# Mutating a minibinder against a Streptomyces universal stress protein

The target is a universal stress protein from Streptomyces, or possibly one domain of it.

Target sequence: MIVLGSRKLSARQELFTAASVALPVTAHAHCPVVVVREWEHTVVAEPYLVVGVDGSPASQAAVDFAFEEAELRGAQVRALSVWQRPLLGVLDEEKALGECRETLYEAVAGRRESHPDVALHHEVMTGHPVEVLVRESQHALALVTGTRGLGGFAGMLLGSVSQGALHHAQCPVVTVPARDDRPSPPPH

Starting binder: QRYRVIYAETASFVIDRDDIEAGTVDEIDFDIDGERLTFDVDVLQLAPDLVLLLPSATDADGRTYDLIIEFELRPDGLAAAINGRPVRVVPL

This is the structural model for those sequences.
């Protein structure tokens, strides 16, 4: 596990510093990376972790990390999937949302059994993944994301949601690589 | 240099590489089957060659759309992905 921090600087200097240090380390790490900002954020009395779930191998590793950390800290887990409405439409939105709920349930099902003392909330939300995860983690102990999702450019080592979270989150961000460190072959 | 970014056969928008590099993209106008939907854009410069746009729009029926657009700035062109799916980029 690697832990990084940033100092209190001007907004412009902080943005540049975070991009120049956190992104290269996170992109090449084979272990979880925790990025901590050195400014105040408020944590509520009943502590919780937020984890973003999209069905990818990295998001599954993120779920595993979140449950392990929640057990150690006596925190709750909030496992969130964010559904984005397709620009060109979908024939049946309720069916699409139902499939998203099934994927989320499958991602957390075995973890509830292996961590019975960890309180779990799981929910599908609609909106922008970065904005939703940042909003829902405002007072969390951490926002946990996989390093990659299901898509992106073949050469991109860190997914857009992870990068958006590192830039916008108001709590510590943990980026978790898939358990297999080997580069996957590009999808077709 | 200006490009047309083609999401699908019926949806596209035009963008200038200089505006991507400068981080001065405030709006993008999607042409969707002949009708325009204007997205308000937040820009993140993640690396010298990687820019992320976070467009949001609301249509006439009150439905909201939220996109993630990734741009890779190449010496000889521009590559793009929308919601993690690579898309076609055509110079104008």
């Amino acid at each position: 596990m690697i832990v990084l921090g940033s100092r209190k600087l001007s907004a412009r200097q902080e943005l540049f510093t975070a991009a120049s240090v956190a992104l290269p380390v996170t992109a090449h790490a084979h272990c979880p990376v925790v990025v901590v900002r050195e400014w105040e954020h408020t944590v509520v009395a009943e502590p919780y972790l937020v984890v973003g779930v999209d069905g990818s191998p990295a998001s599954q590793a993120a779920v595993d990390f979140a449950f392990e950390e929640a057990e150690l800290r006596g925190a709750q887990v909030r496992a969130l999937s964010v559904w984005q409405r397709p620009l060109l439409g979908v024939l049946d939105e309720e069916k699409a949302l139902g499939e998203c709920r099934e994927t989320l349930y499958e991602a957390v099902a075995g973890r509830r059994e292996s961590h019975p003392d960890v309180a779990l909330h799981h929910e599908v939300m609609t909106g922008h993944p970065v904005e939703v995860l940042v909003r829902e983690s405002q007072h969390a102990l951490a926002l946990v994301t996989g390093t990659r999702g299901l898509g992106g450019f073949a050469g991109m080592l860190l997914g857009s949601v992870s990068q958006g979270a590192l830039h916008h989150a108001q709590c510590p961000v943990v980026t978790v690589p898939a358990r297999d460190d080997r580069p996957s072959p590009p999808p077709h | 240099q200006r490009y047309r970014v083609i999401y699908a056969e019926t949806a596209s928008f035009v963008i200038d590489r200089d505006d991507i590099e400068a981080g001065t993209v405030d709006e993008i106008d999607f042409d969707i089957d002949g009708e325009r939907l204007t997205f308000d854009v937040d820009v993140l410069q993640l690396a010298p060659d990687l820019v992320l746009l976070l467009p949001s729009a609301t249509d006439a029926d009150g439905r909201t759309y939220d996109l993630i657009i990734e741009f890779e700035l190449r010496p000889d062109g521009l590559a793009a992905a929308i919601n993690g799916r690579p898309v076609r980029v055509v110079p104008l």

Every structure and change in binding described here is a computed prediction, not a measurement.

## Step 1: tryptophan in place of Leu46

With tryptophan in place of the binder's Leu46, predicted recognition of the target is poorer. The leucine, on the fourth strand, rests against Gln163 in a target helix. The variant cannot be placed reliably on the target, so its contacts are unknown, but the large indole ring may need more room than the site offers. Leu46 stays.

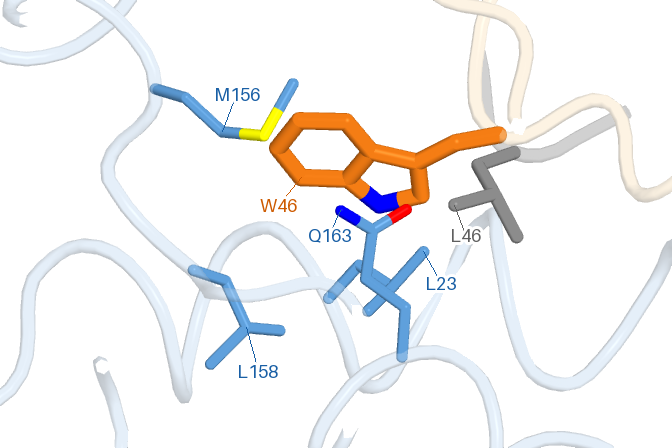
Tryptophan in place of Leu46 near target Leu23, Met156, Leu158 and Gln163, with the old side chain gray, the new one orange and target residues blue. Only one of the repeated predictions is pictured each time, with dashes for its possible hydrogen bonds; a bond that most other predictions lack is treated as absent in the text.

## Step 2: glutamine in place of Leu44, valine in place of Ile68

For the variant with glutamine at 44 and valine at 68, we'd expect much weaker binding than for the best design so far. Binder Leu44 meets target His167, while Ile68, on the sixth strand, lies against target His128 and Pro129. No trustworthy complex emerges. Making one side chain polar and shortening the other could weaken both contacts, though their effects cannot be separated. Neither mutation is kept.

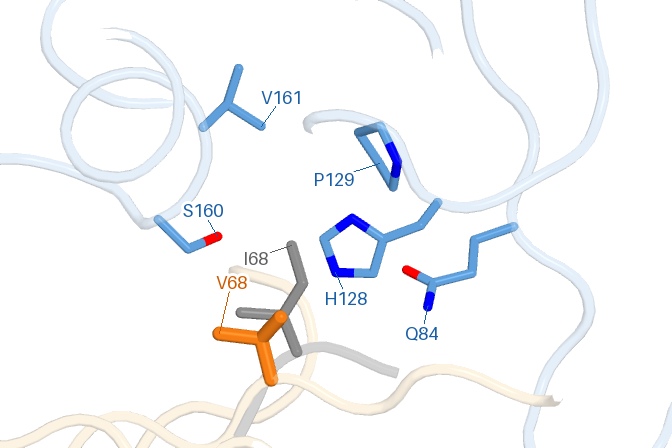
Valine in place of Ile68, with target Gln84, His128, Pro129, Ser160 and Val161.

## Step 3: phenylalanine in place of Leu67

The predicted verdict on phenylalanine in place of the binder's Leu67 is worsened binding. Leu67 hydrogen-bonds through its backbone to target His128. Phenylalanine has the same backbone atoms, but its rigid ring might disturb how the sixth strand sits. That remains a guess, since the variant's position on the target is uncertain. Leucine is retained.

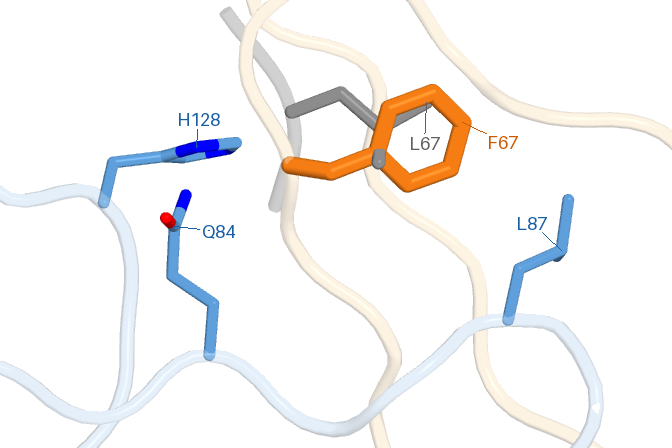
Phenylalanine in place of Leu67, with target Gln84, Leu87 and His128.

## Step 4: alanine in place of Leu46

With alanine in place of the binder's Leu46, predicted binding holds steady. Even this small side chain reaches target Gln163, as leucine does. Taken with step 1, this suggests that the position tolerates losing bulk better than gaining it. With no clear advantage, alanine is not adopted.

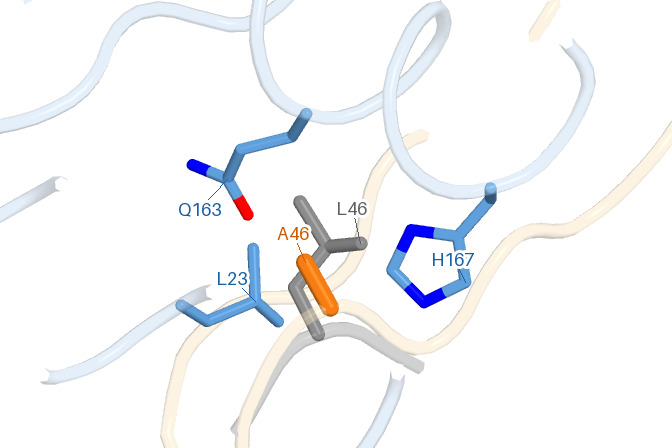
Alanine in place of Leu46, with target Leu23, Gln163 and His167.

## Step 5: aspartate in place of Tyr7

Aspartate in place of the binder's Tyr7 comes out neutral in the prediction. The tyrosine, on the first strand, covers target Leu87 and Leu88, whereas aspartate only grazes Leu87. Elsewhere, binder Glu70 loses target Met156, and binder Asp42 nears the like-charged target Glu131.

Perhaps the ring is dispensable because binder Phe30, Ile32, Phe39 and Tyr65 also surround Leu87. The design keeps Tyr7.

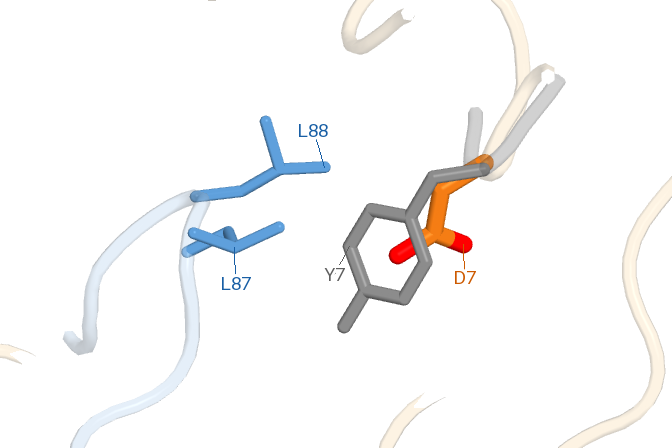
Aspartate in place of Tyr7, with target Leu87 and Leu88.

## Step 6: alanine in place of Pro55

Given alanine in place of the binder's Pro55, the model expects greatly improved binding. Both residues make only glancing contact with target His128, so direct contacts do not explain the gain.

Proline, however, restricts the backbone and lacks the amide hydrogen that strands use for hydrogen bonding. Alanine may let the fifth strand settle into a more favorable shape. This variant becomes the best design so far.

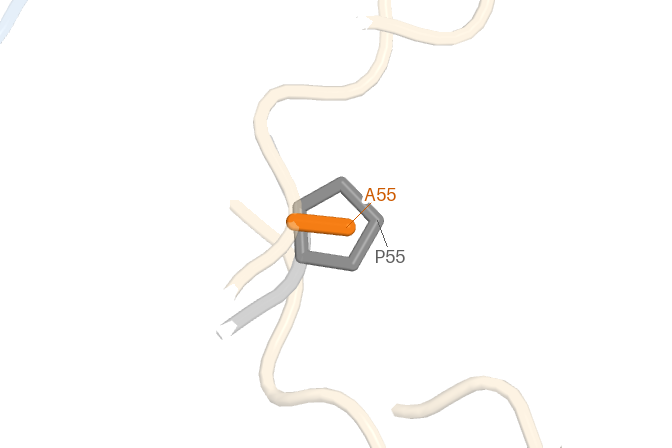
Alanine in place of Pro55, with no target residue near enough to be drawn.

## Step 7: tryptophan in place of Leu44, phenylalanine in place of Leu67

In the variant with tryptophan at 44 and phenylalanine at 67, predicted recognition is far poorer. Binder Leu44 touches target His167 and His168; tryptophan keeps His168 but trades His167 for Val130 and Gly164. Phe67 retains the backbone bond to target His128 and reaches Leu87.

Binder Leu46 gains target His167 and Ala55 forms a backbone hydrogen bond to His128, but binder Ile32 loses Leu87 and Glu70 loses Met156. The rings may be displacing useful neighbors. Phe67 is already unfavorable alone in step 3, so tryptophan's share is unclear. Both are dropped.

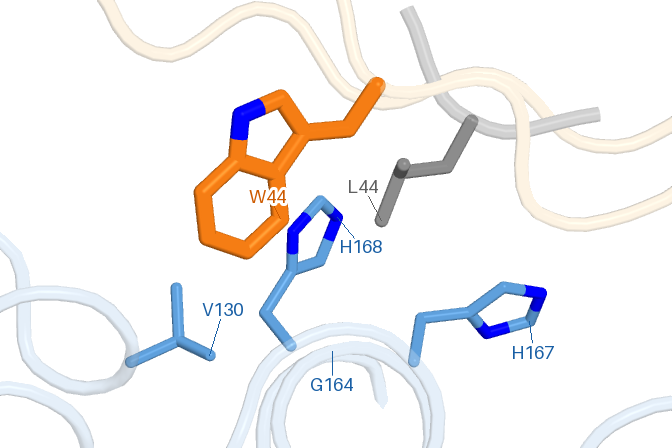
Tryptophan in place of Leu44, with target Val130, Gly164, His167 and His168.

## Step 8: valine in place of Tyr7, leucine in place of Gly84

For the variant with valine at 7 and leucine at 84, we'd expect binding well below that of the best design so far. Binder Tyr7 lies against target Leu87 and Leu88, and binder Gly84, in a loop, forms a backbone-to-backbone hydrogen bond with target Gly152. The variant has no dependable binding arrangement.

Step 5 makes the loss of tyrosine the less likely cause. Leucine may prevent the close approach or backbone turn that glycine allows, but it is not tested alone. Neither is kept.

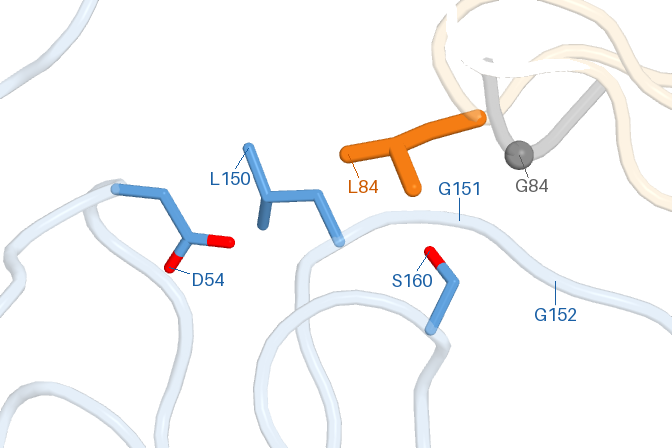
Leucine in place of Gly84, with target Asp54, Leu150, Gly151, Gly152 and Ser160.

## Step 9: proline in place of Glu9, asparagine in place of Asp33

The computed verdict on proline at 9 and asparagine at 33 in the binder is improved binding. Both positions lie in loops and lack lasting contact with the target, before and after. Elsewhere, binder Ile68 gains contact with target Ser160.

Proline may stiffen its loop, and the pair removes negative charge from an acidic binder. Either effect could help indirectly, and neither mutation can take the credit alone. Both are carried forward.

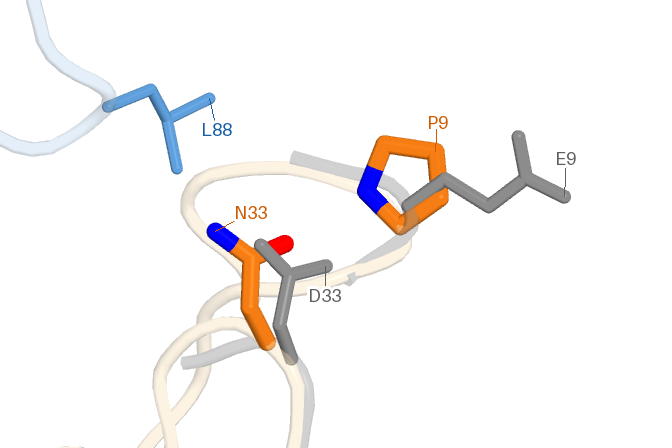
Proline in place of Glu9 and asparagine in place of Asp33, with target Leu88.

## Step 10: histidine in place of Leu44, phenylalanine in place of Glu70

With histidine at 44 and phenylalanine at 70, predicted binding weakens sharply. Binder Leu44 touches target His167. Binder Glu70 lies along target Phe153 and Met156 and hydrogen-bonds to Ser160 and the backbone of Phe153.

The variant's placement is too uncertain to read contacts from. A phenyl ring cannot replace glutamate's hydrogen bonds, which may matter despite the hydrophobic neighbors, although histidine could also contribute. Both are discarded.

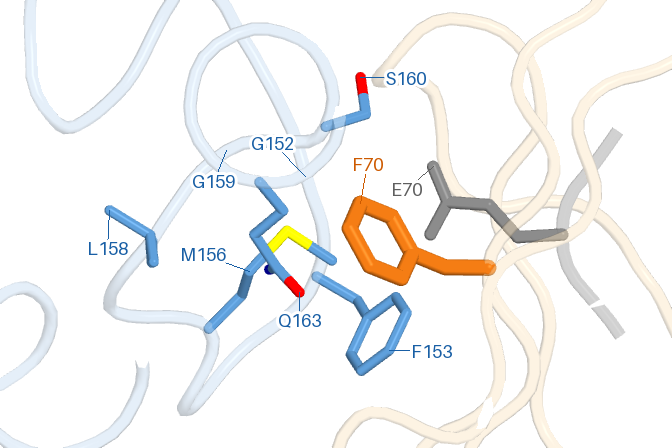
Phenylalanine in place of Glu70, with target residues including Phe153, Met156, Ser160 and Gln163.

## Step 11: tryptophan in place of Tyr65, arginine in place of Ala81

Tryptophan at 65 with arginine at 81 registers as a large predicted loss. Binder Tyr65 spans target Arg85, Pro86 and Leu87, but tryptophan misses Pro86. Ala81, on the seventh strand, touches target Phe153, and arginine also reaches Gly152.

Binder Gly84 loses its backbone bond to Gly152 and Phe39 loses Leu87, while Leu46 gains target Met156 and Ile68 gains Pro129. The larger side chains may push the binder off its close fit with these target loops. Neither is carried forward.

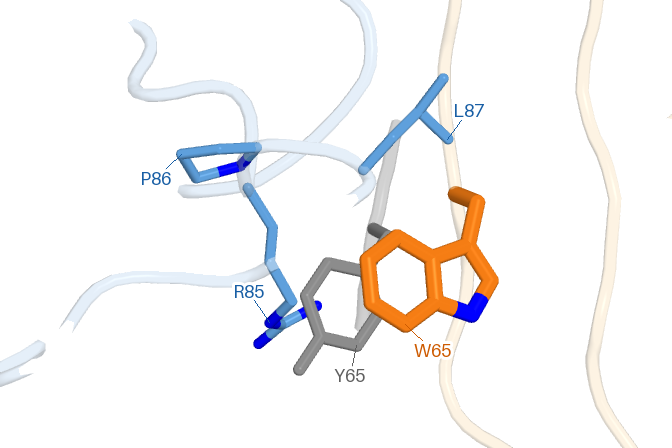
Tryptophan in place of Tyr65, with target Arg85, Pro86 and Leu87.

## Step 12: methionine in place of Arg63, aspartate in place of Ala81

Given methionine at 63 and aspartate at 81, the model expects greatly diminished binding. Binder Arg63 lies against the like-charged target Arg85, and methionine keeps the contact without the repulsion. Aspartate, like alanine, touches target Phe153.

The contacts alone do not explain the loss. Burying a charge against Phe153 may be costly, which would also fit step 11, but neither step isolates position 81. Arg63 and Ala81 stay.

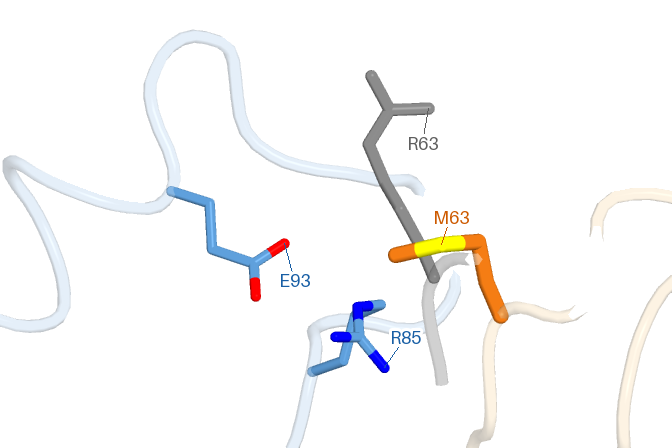
Methionine in place of Arg63, with target Arg85 and Glu93.

## Step 13: glutamine in place of Leu54

With glutamine in place of the binder's Leu54, predicted recognition is much poorer. The leucine, on the fifth strand, leans on target His128, and the variant yields no reliable complex. Glutamine is similar in size but polar, so this single mutation suggests that the site needs a hydrophobic surface. Leu54 remains.

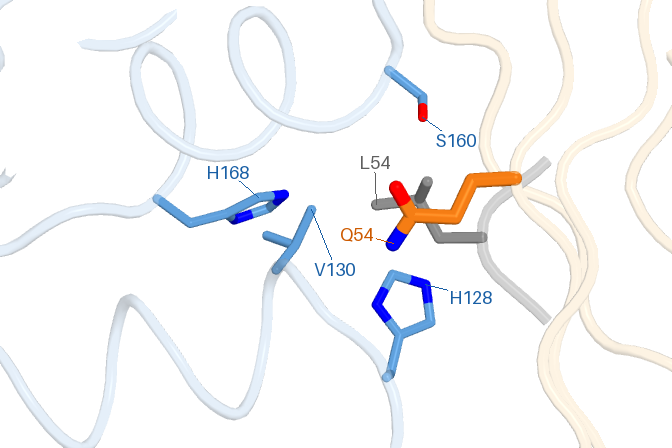
Glutamine in place of Leu54, with target His128, Val130, Ser160 and His168.

## Step 14: threonine in place of Ile68

For threonine in place of the binder's Ile68, we'd expect stronger binding than for the best design so far. Isoleucine makes nonpolar contact with target His128 and Ser160, whereas threonine hydrogen-bonds to target Gln84 and His128. It keeps the branched shape that suits a strand while adding a hydroxyl, which plausibly explains the gain.

The surroundings shift too. Binder Leu46 gains target Ser160 and a backbone bond to His167, and Asp42 nears the like-charged Glu131. Binder Leu44 loses His167, Leu50 loses Met156, and Asp66 loses a bond to the His128 backbone. Threonine is carried forward.

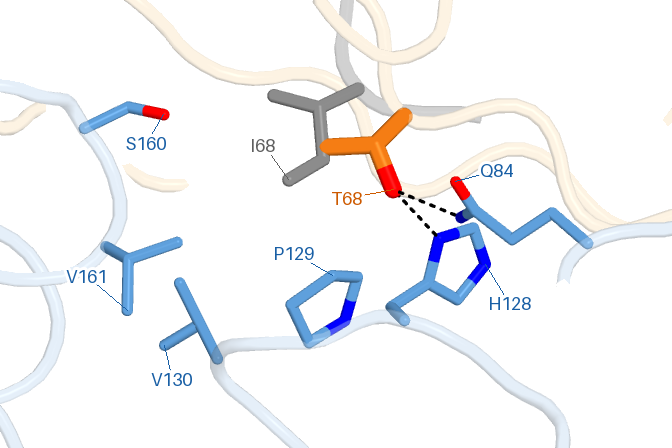
Threonine in place of Ile68, with target residues including Gln84, His128 and Ser160.

## Step 15: aspartate in place of Leu50

The predicted verdict on aspartate in place of the binder's Leu50 is much worse binding. The leucine only skims target Phe153, Met156 and Gln163, and aspartate keeps just a faint contact with Gln163. Binder Leu46 and Ser56 lose their hydrogen bonds to target His167 and His128, respectively, and Arg63 slips from Arg85.

A charge beside this hydrophobic patch may unsettle the wider interface or the binder's own sheet. Leu50 is kept.

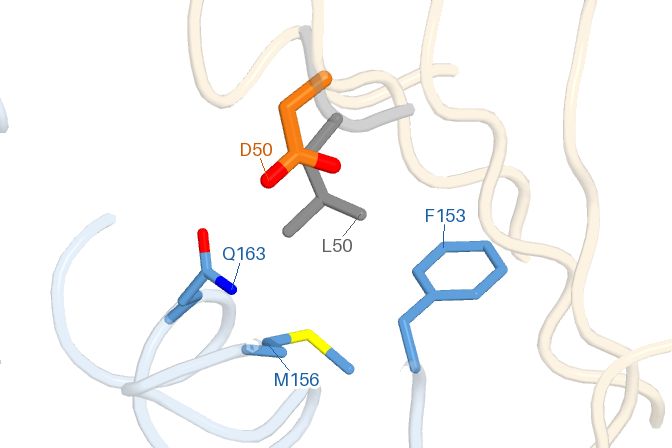
Aspartate in place of Leu50, with target Phe153, Met156 and Gln163.

## Step 16: leucine in place of Gln45

With leucine in place of the binder's Gln45, predicted binding falls steeply. Glutamine just brushes target His167, while leucine sits against Gln163 and His167. Binder Leu44 gains target Val130 and a backbone bond to His168, and Asp42 leaves Glu131, but Leu46 loses Ser160 and Gln163.

The new contacts may come at the price of shifting the fourth strand along the target helix. Gln45 stays.

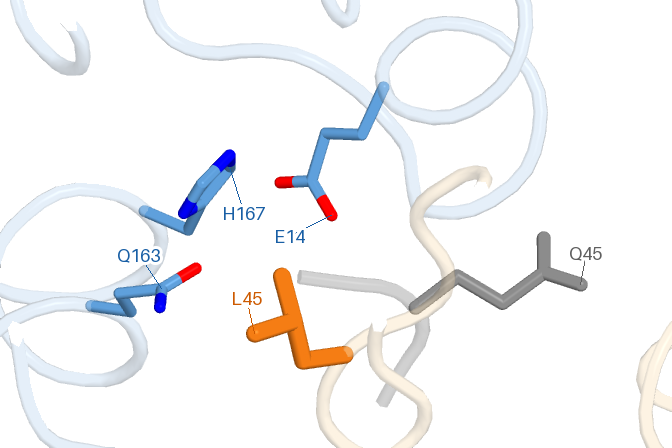
Leucine in place of Gln45, with target Glu14, Gln163 and His167.

## The final design and what the target favors

The best design overall comes from step 14 and carries Pro9, Asn33, Ala55 and Thr68. It is predicted to bind far better than the starting binder, with a confidently modelled interface.

Final binder: QRYRVIYAPTASFVIDRDDIEAGTVDEIDFDINGERLTFDVDVLQLAPDLVLLLASATDADGRTYDLTIEFELRPDGLAAAINGRPVRVVPL

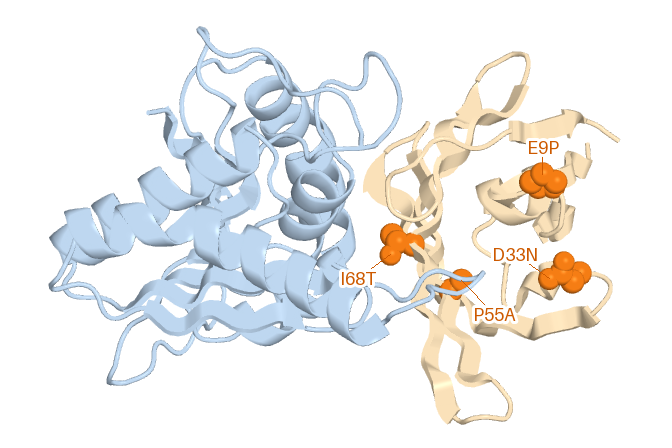
The final complex, with the target pale blue, the binder pale orange and the side chains that differ from the start as orange spheres.

The predictions favor a binder whose sixth strand follows the target's loops. Binder Thr64 and Asp66 make backbone hydrogen bonds to target Arg85 and Gln84, while Phe30, Ile32, Phe39, Tyr65 and Leu67 gather around target Leu87. The nearby ring of Tyr7 appears optional.

Around target His128, they favor hydrophobic leucine at binder position 54, a small hydrogen-bonding threonine at 68, and alanine over proline at 55. In the final model, the Ala55 backbone and Ser56 also bond to His128. Away from the interface, Pro9 and Asn33 are favored as a pair.

Near target Gly152, Phe153 and Ser160, the safest choices are the binder's hydrogen-bonding Glu70, small Ala81 and Gly84, though that evidence comes from paired mutations, as it does for Leu44. Along the helix bearing target Gln163 and His167, the predictions favor a modest nonpolar side chain at 46, glutamine at 45 and leucine at 50.

They argue against large rings at 46 and 67, glutamine at 54, aspartate at 50 and leucine at 45. A new contact is no assurance of better predicted binding when it displaces those its neighbors already make.